# Fitting a minibinder to a nicotinamide-nucleotide amidohydrolase family protein

The target is a nicotinamide-nucleotide amidohydrolase family protein from Chloroflexota. Its binding site consists of a β-strand together with the loops and helices around it.

Target sequence: MNTTPLLEQYVGERLRVNGMTLALAESCTGGLVAKRLTDVPGSSNYLIGGMVAYDNTVKCQFLGVREETLTEHGAVSETVAQQMARGARVMFGTDLAVSITGIAGPGGGSADKPIGLTFVGLNALTGTWVRRFEFAGSRAEVRQAASDAALQIVLDYLDGNL

Starting binder, 82 residues: KDFSVDIEVEDDRLYIELFSDDKPLAEIFFPANPNFNKDKFERFADRLLRRFERFFKDRDDPPFGTDELRRRLREFLDRFDR

Here is the predicted structure of the unmutated complex.
Amino acid sequence: MNTTPLLEQYVGERLRVNGMTLALAESCTGGLVAKRLTDVPGSSNYLIGGMVAYDNTVKCQFLGVREETLTEHGAVSETVAQQMARGARVMFGTDLAVSITGIAGPGGGSADKPIGLTFVGLNALTGTWVRRFEFAGSRAEVRQAASDAALQIVLDYLDGNL
Amino acid sequence: KDFSVDIEVEDDRLYIELFSDDKPLAEIFFPANPNFNKDKFERFADRLLRRFERFFKDRDDPPFGTDELRRRLREFLDRFDR
């Protein structure tokens, strides 16, 4: 018997109990956060929708990421994570939105932006928060860790720990 | 560049995929929500349509007009009403 719920199950229960709705803006995780949440029965009650934005033009046109931000800071940056989360919250009309942008590898890293660099954003009516990580491991391990961080920032918001 | 938009309903979820040639640019999903009211979905659909209109505004070969996308979104809404 499984006595420990999966993180996505716990997030879902906390969203439901608090009456909060969530939207997602993913990039490097490729829809993994959405998959984890939608695997939980009843998730449509709090997960309103999401977007995986593979292309910077999509980030701009659909999520309201500013072209100047992409030029100055790149897609994997604190400010893009903020803008992606705000864009998703507005687009889907939700209480909360989470964004993830990062470098899952095996390529794409640099000295300034190493493989594993990830920003996870949360946007709510009351504010915006971003967490920065440098996850270790393979592409799959980085994506898994990034999806865990996205789910955890939601819990931390709901628990008053942001 | 040739853009395409695929709109599908699978397992009571709306999926929209945007491509440039054969390269995926975006995936958008909207799961079925039994507590989601018609007015909220229509506002979402209007916001989404504005995004697509902006995306295609200055392009020579858009895949379809807003009326077709609006019709597909309304078909999805009707699945909630049965």

The binder's third strand, residues 24 to 31, makes backbone hydrogen bonds along the target segment from Gly50 to Asp55. Beside it, the binder's first helix covers target Phe62, Met91 and Phe92. Each step alters the working design, meaning the best binder so far. All the structures and outcomes described here come from computation, and none has been measured in the laboratory.

## The paired strand and its neighbouring helix

The first step puts phenylalanine in place of Leu25 and isoleucine in place of Phe52. Against the working design, the pair is predicted to lose on binding. Leu25 hydrogen-bonds through its backbone to target Tyr54 and Asp55, whereas Phe25 keeps only the Tyr54 bond and lies against Val58 instead of Asp55. Ile52 still meets target Phe62. Poorer strand pairing may be responsible, but contacts also shift elsewhere, and neither substitution is tested alone.

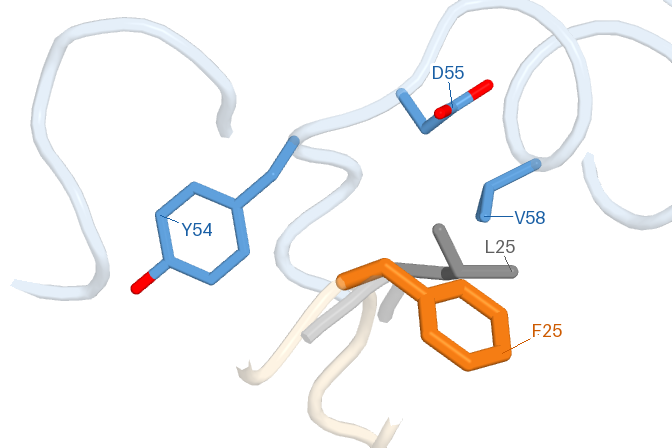
Phenylalanine (orange) in place of binder Leu25 (gray), with target Tyr54, Asp55 and Val58 (blue). Here and below, any dashes link polar atoms that lie close in one sampled model; a bond that most other predictions lack is treated as absent in the text.

The binder with tyrosine in place of Phe29 and serine in place of Arg47 is expected to bind about as avidly as the working design. Tyr29 keeps the backbone bond to target Gly50 and the packing on Ala34, Gly49 and Gly50, but loses Leu47. Ser47 only grazes target Met91, giving up the arginine's hydrogen bonds to the backbone of Val90 and Met91. Those bonds appear dispensable, at least in this combination.

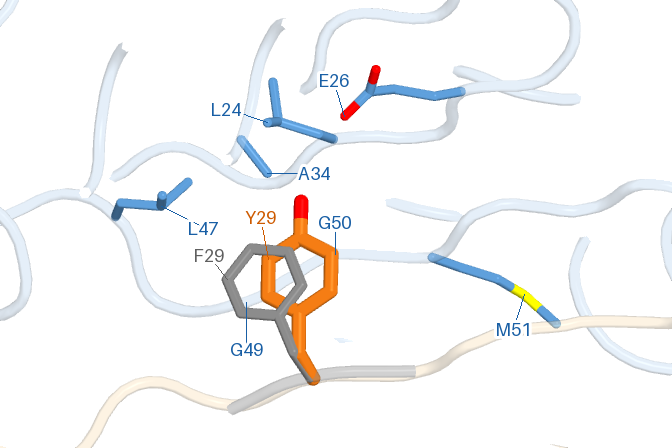
Tyrosine in place of binder Phe29, with target residues including Ala34, Leu47, Gly49 and Gly50.

In terms of predicted binding, valine in place of Pro24 leaves the binder on par with the working design. Both side chains rest against target Tyr54, which suggests that this contact needs a little nonpolar surface more than it needs the proline ring.

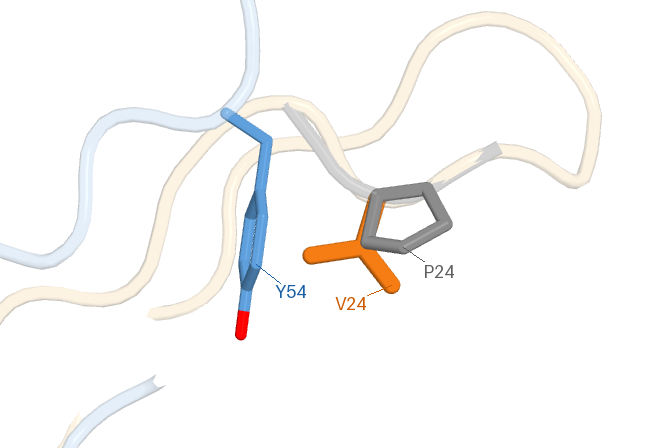
Valine in place of binder Pro24, beside target Tyr54.

Against the working design, asparagine in place of Ile28 is predicted to lose heavily on binding. Ile28 sits among target Met51, Phe62, Met91 and Phe92, all hydrophobic. The variant cannot be placed reliably on the target, so its contacts are unknown. A plausible explanation is that an amide entering this patch must shed its water without finding good hydrogen-bond partners in return.

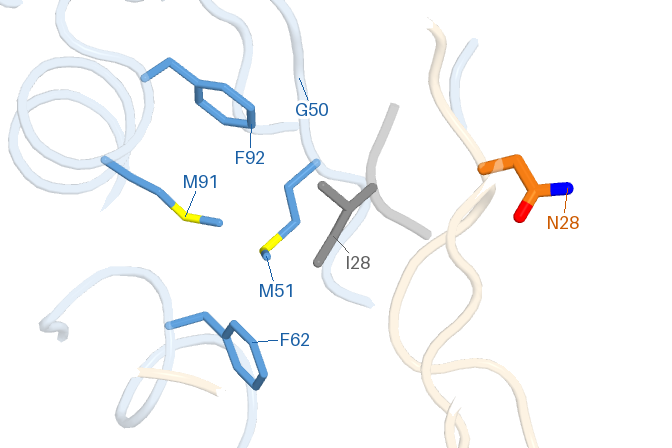
Asparagine in place of binder Ile28, overlaid on the earlier design's pose with target Met51, Phe62, Met91 and Phe92.

With tryptophan in place of Ala26 and proline in place of Phe30, the binder is expected to bind far less avidly than the working design. Ala26 touches target Val58 and Phe30 touches target Ile48, but no dependable bound structure emerges for the variant. Tryptophan may be too bulky, and proline, with its restricted backbone and missing amide hydrogen, may distort the strand. Either or both could account for the loss.

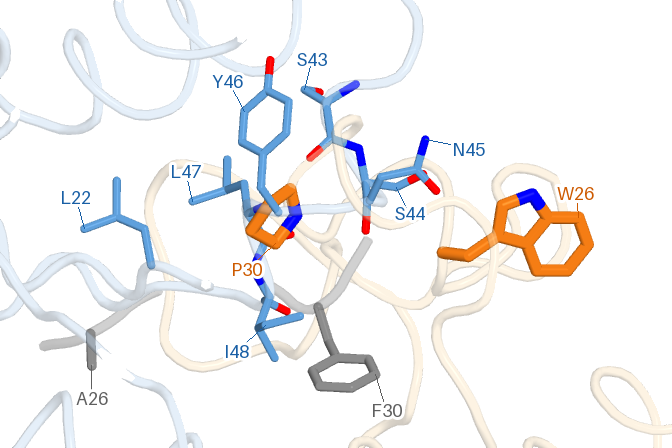
The variant with tryptophan in place of Ala26 and proline in place of Phe30, overlaid on the earlier pose near target Ser44, Leu47 and Ile48.

Methionine in place of Phe29 gives modelled binding on par with the working design. The flexible chain retains target Leu47 and Gly49 but loses the ring's packing on Ala34 and Gly50. The backbone bond to Gly50 persists, and binder Arg13 gains a hydrogen bond to target Ser43. An aromatic ring therefore seems optional here.

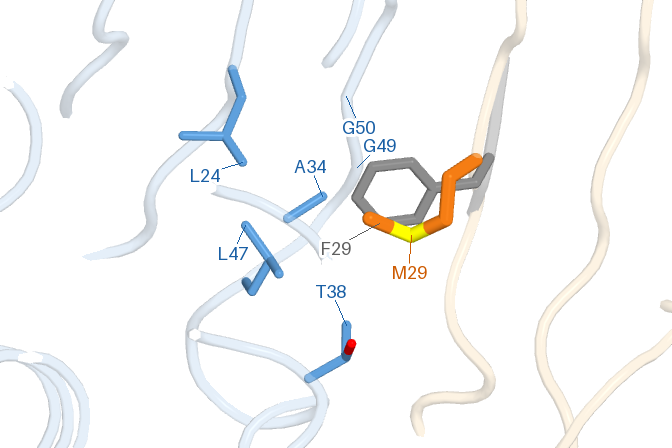
Methionine in place of binder Phe29, with target residues including Ala34, Leu47, Gly49 and Gly50.

Valine in place of Ala26 is predicted to tie with the working design on binding. Alanine reaches only target Val58, while valine also reaches Met51 and Phe62. However, binder Leu18 leaves Phe62, and the hydrogen bonds from binder Leu25 to target Asp55 and from binder Arg47 to target Val90 disappear. The gains and losses may simply cancel.

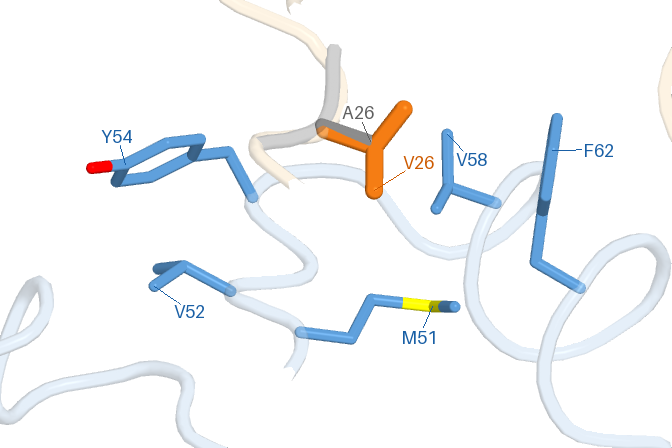
Valine in place of binder Ala26, with target residues including Met51, Val58 and Phe62.

The binder with glutamate in place of Ala26 is expected to bind much less avidly than the working design. Its position on the target is too uncertain to assign contacts. Where alanine offers a methyl group to target Val58, glutamate would push a charge toward hydrophobic side chains. Since valine is tolerated, the cost of burying that charge is a reasonable explanation.

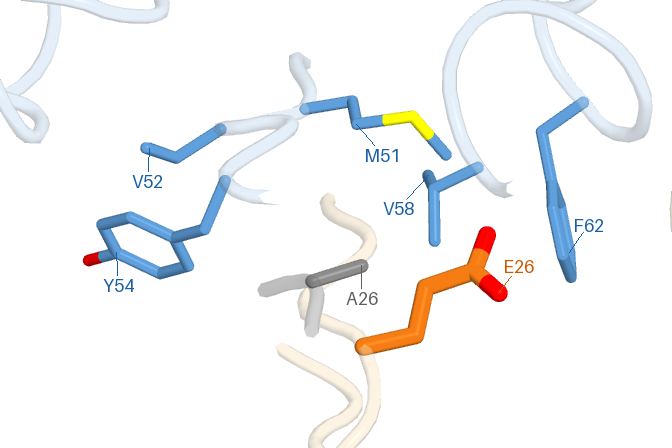
Glutamate in place of binder Ala26, overlaid on the earlier pose with target Met51, Val58 and Phe62.

## Around target Phe62 and Tyr54

In computed binding, methionine in place of Phe52 puts the binder level with the working design. Either side chain extends from the helix to target Phe62, and binder Leu48 picks up a contact with target Met91. A flexible hydrophobic group can apparently stand in for the ring.

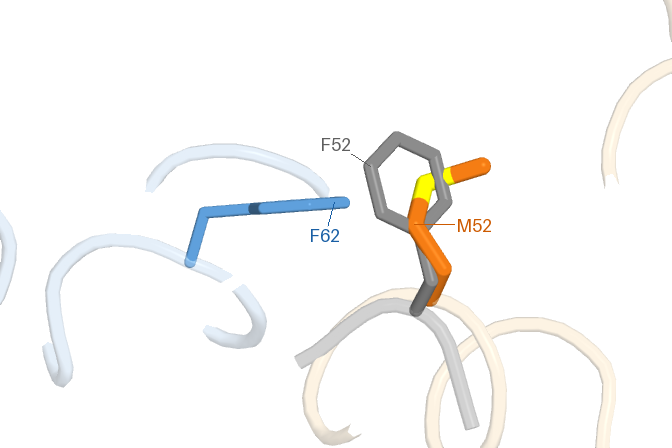
Methionine in place of binder Phe52, beside target Phe62.

Against the working design, methionine in place of Glu27 is a predicted tie on binding. Glutamate both lies against target Tyr54 and hydrogen-bonds to it. Methionine exchanges these interactions for packing on target Val52, while binder Leu18 loses touch with target Phe62. The backbone pairing with Val52 survives and may matter more than the choice of side chain.

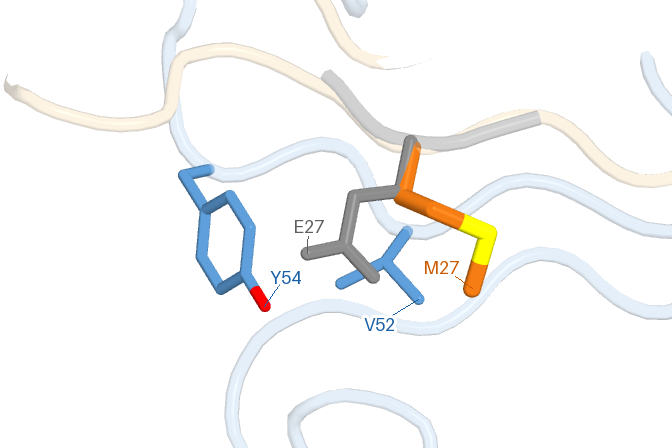
Methionine in place of binder Glu27, with target Val52 and Tyr54.

## The ends of the strand

A binder with leucine in place of both Pro24 and Phe30 is expected to bind about as avidly as the working design. Leu24 meets target Tyr54, as proline does. Leu30 contacts target Phe92 instead of Ile48, and binder Asn33 loses its packing on target Ser44. Trading one hydrophobic neighbour for another seems to bring no net benefit. The working design is still the starting sequence.

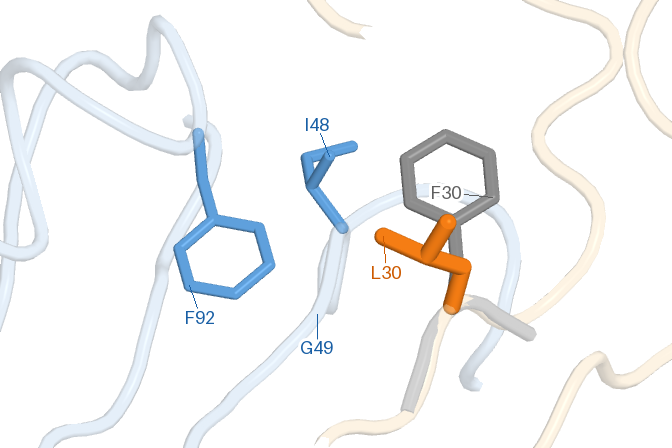
Leucine in place of binder Phe30, with target Ile48, Gly49 and Phe92.

In terms of predicted binding, tyrosine in place of Phe30 makes the binder superior to the working design. Tyr30 keeps the contact with target Ile48 and adds Phe92, whereas phenylalanine and leucine each reach only one of them. Bridging the two may explain the gain, even though binder Leu18 parts from target Phe62 and binder Phe36 from target Ile48. No hydrogen bond from the new hydroxyl to the target is seen. Tyr30 is carried forward.

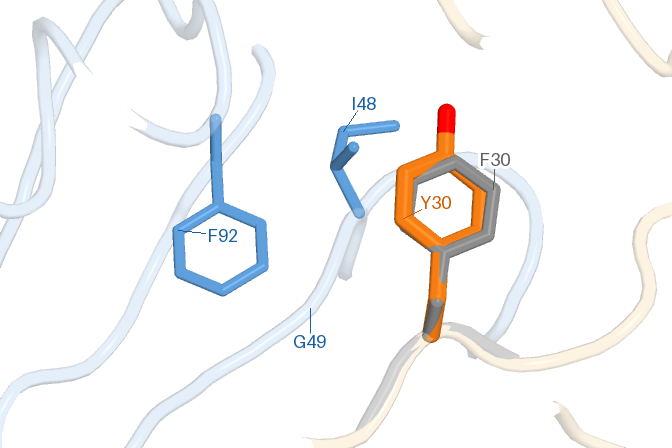
Tyrosine in place of binder Phe30, with target Ile48, Gly49 and Phe92.

## The hydrophobic patch and its surroundings

The next step puts leucine in place of Ala26 and glutamine in place of Arg54. Against the working design, the pair is predicted to win on binding. Leu26 extends alanine's contact with target Val58 to Met51, Ala53 and Phe62, and binder Leu25 and Phe55 also settle against Val58. In exchange, binder Ile28 loses Phe62, and Leu25 loses its backbone bond to target Asp55. On the helix, Gln54 only brushes target Gln61, which the arginine packs against.

Fuller packing at position 26 is the likelier cause, since leucine reaches Ala53 and valine does not, but neither substitution is tested alone. Both join Tyr30 in the working design.

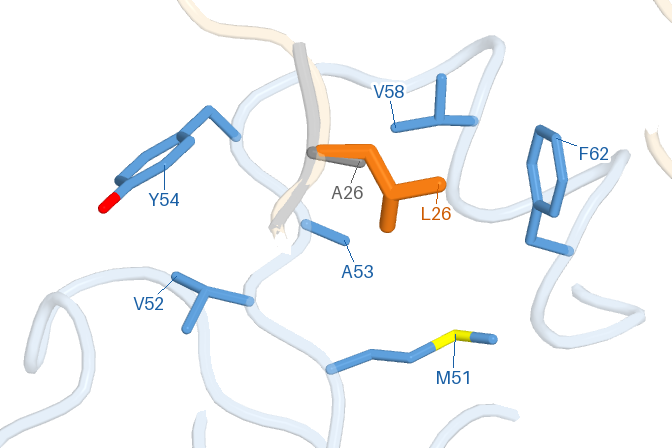
Leucine in place of binder Ala26, with target residues including Met51, Ala53, Val58 and Phe62.

With valine in place of Pro24 and leucine in place of Pro31, the binder is expected to bind as avidly as the working design. Val24 preserves the contact with target Tyr54. Pro31 only skims the target, whereas Leu31 packs against Ser44 and Leu47 and makes a backbone hydrogen bond with Ile48. Binder Lys40 meanwhile loses its bond to the backbone of target Gly93, which may offset these additions.

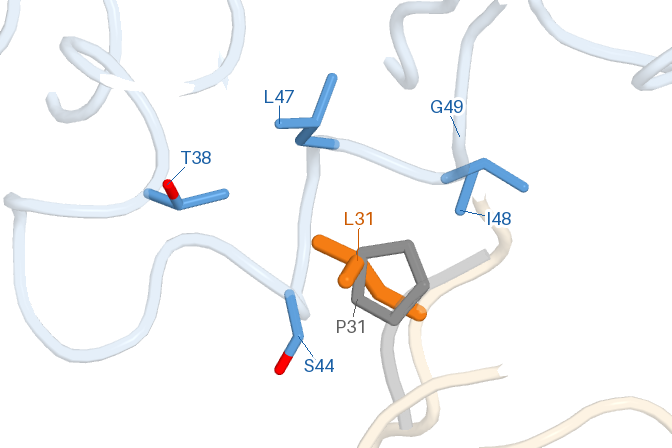
Leucine in place of binder Pro31, with target residues including Ser44, Leu47 and Ile48.

Aspartate in place of Gly65 leaves modelled binding on par with the working design. Neither residue makes lasting contact with the target from this binder loop, so the added charge presumably has little bearing on the interface.

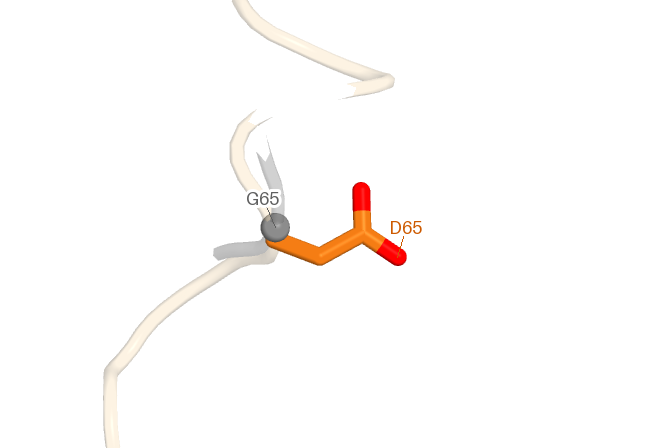
Aspartate in place of binder Gly65, with no target residue near enough to show.

Against the working design, valine in place of Ile28 is predicted to tie on binding. In the design carrying Leu26, isoleucine packs only on target Met51, and valine keeps that contact. Set beside the earlier asparagine result, this suggests that hydrophobic character matters more here than exact size, although the two are tested in different backgrounds.

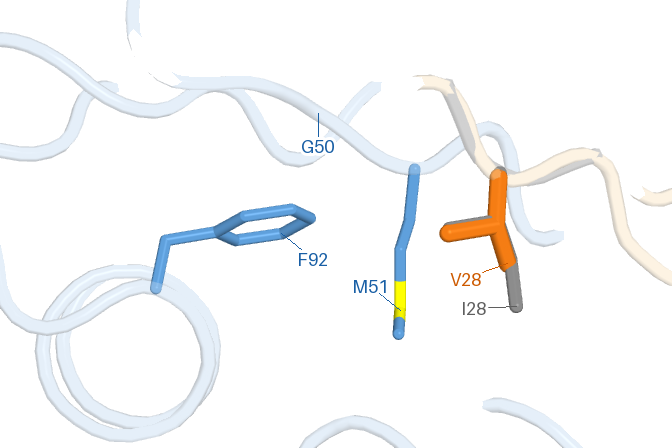
Valine in place of binder Ile28, with target Gly50, Met51 and Phe92.

## The interface as a whole

The best design overall has leucine in place of Ala26, tyrosine in place of Phe30 and glutamine in place of Arg54. It is predicted to bind far better than the starting binder, and its interface is modelled with confidence.

Final binder: KDFSVDIEVEDDRLYIELFSDDKPLLEIFYPANPNFNKDKFERFADRLLRRFEQFFKDRDDPPFGTDELRRRLREFLDRFDR

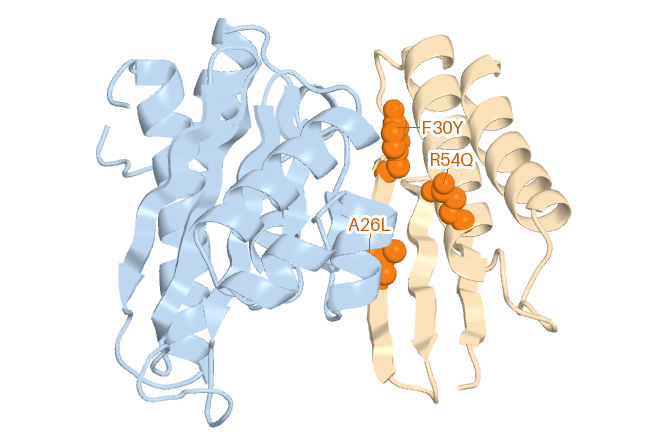
The final complex, with the target pale blue, the binder pale orange and the side chains that differ from the start as orange spheres.

For this target, the predictions favor a strand whose positions 25, 27 and 29 pair through the backbone with target Tyr54, Val52 and Gly50. The intervening side chains should cover hydrophobic surface: leucine at 26 against target Met51, Ala53, Val58 and Phe62, isoleucine or valine at 28 against Met51, and tyrosine at 30 across Ile48 and Phe92. On the binder's helix, nonpolar residues at 44, 48, 52 and 55 complete the cover over target Phe62, Met91 and Phe92, although of these only position 52 is varied.

The predictions allow valine or leucine at binder position 24, methionine at 27 or 52, and tyrosine or methionine at 29, without a clear gain. They argue most directly against polar or charged groups in the hydrophobic centre, such as glutamate at 26 or asparagine at 28. Tryptophan at 26 combined with proline at 30 is also best avoided, as is, less severely, phenylalanine at 25 combined with isoleucine at 52.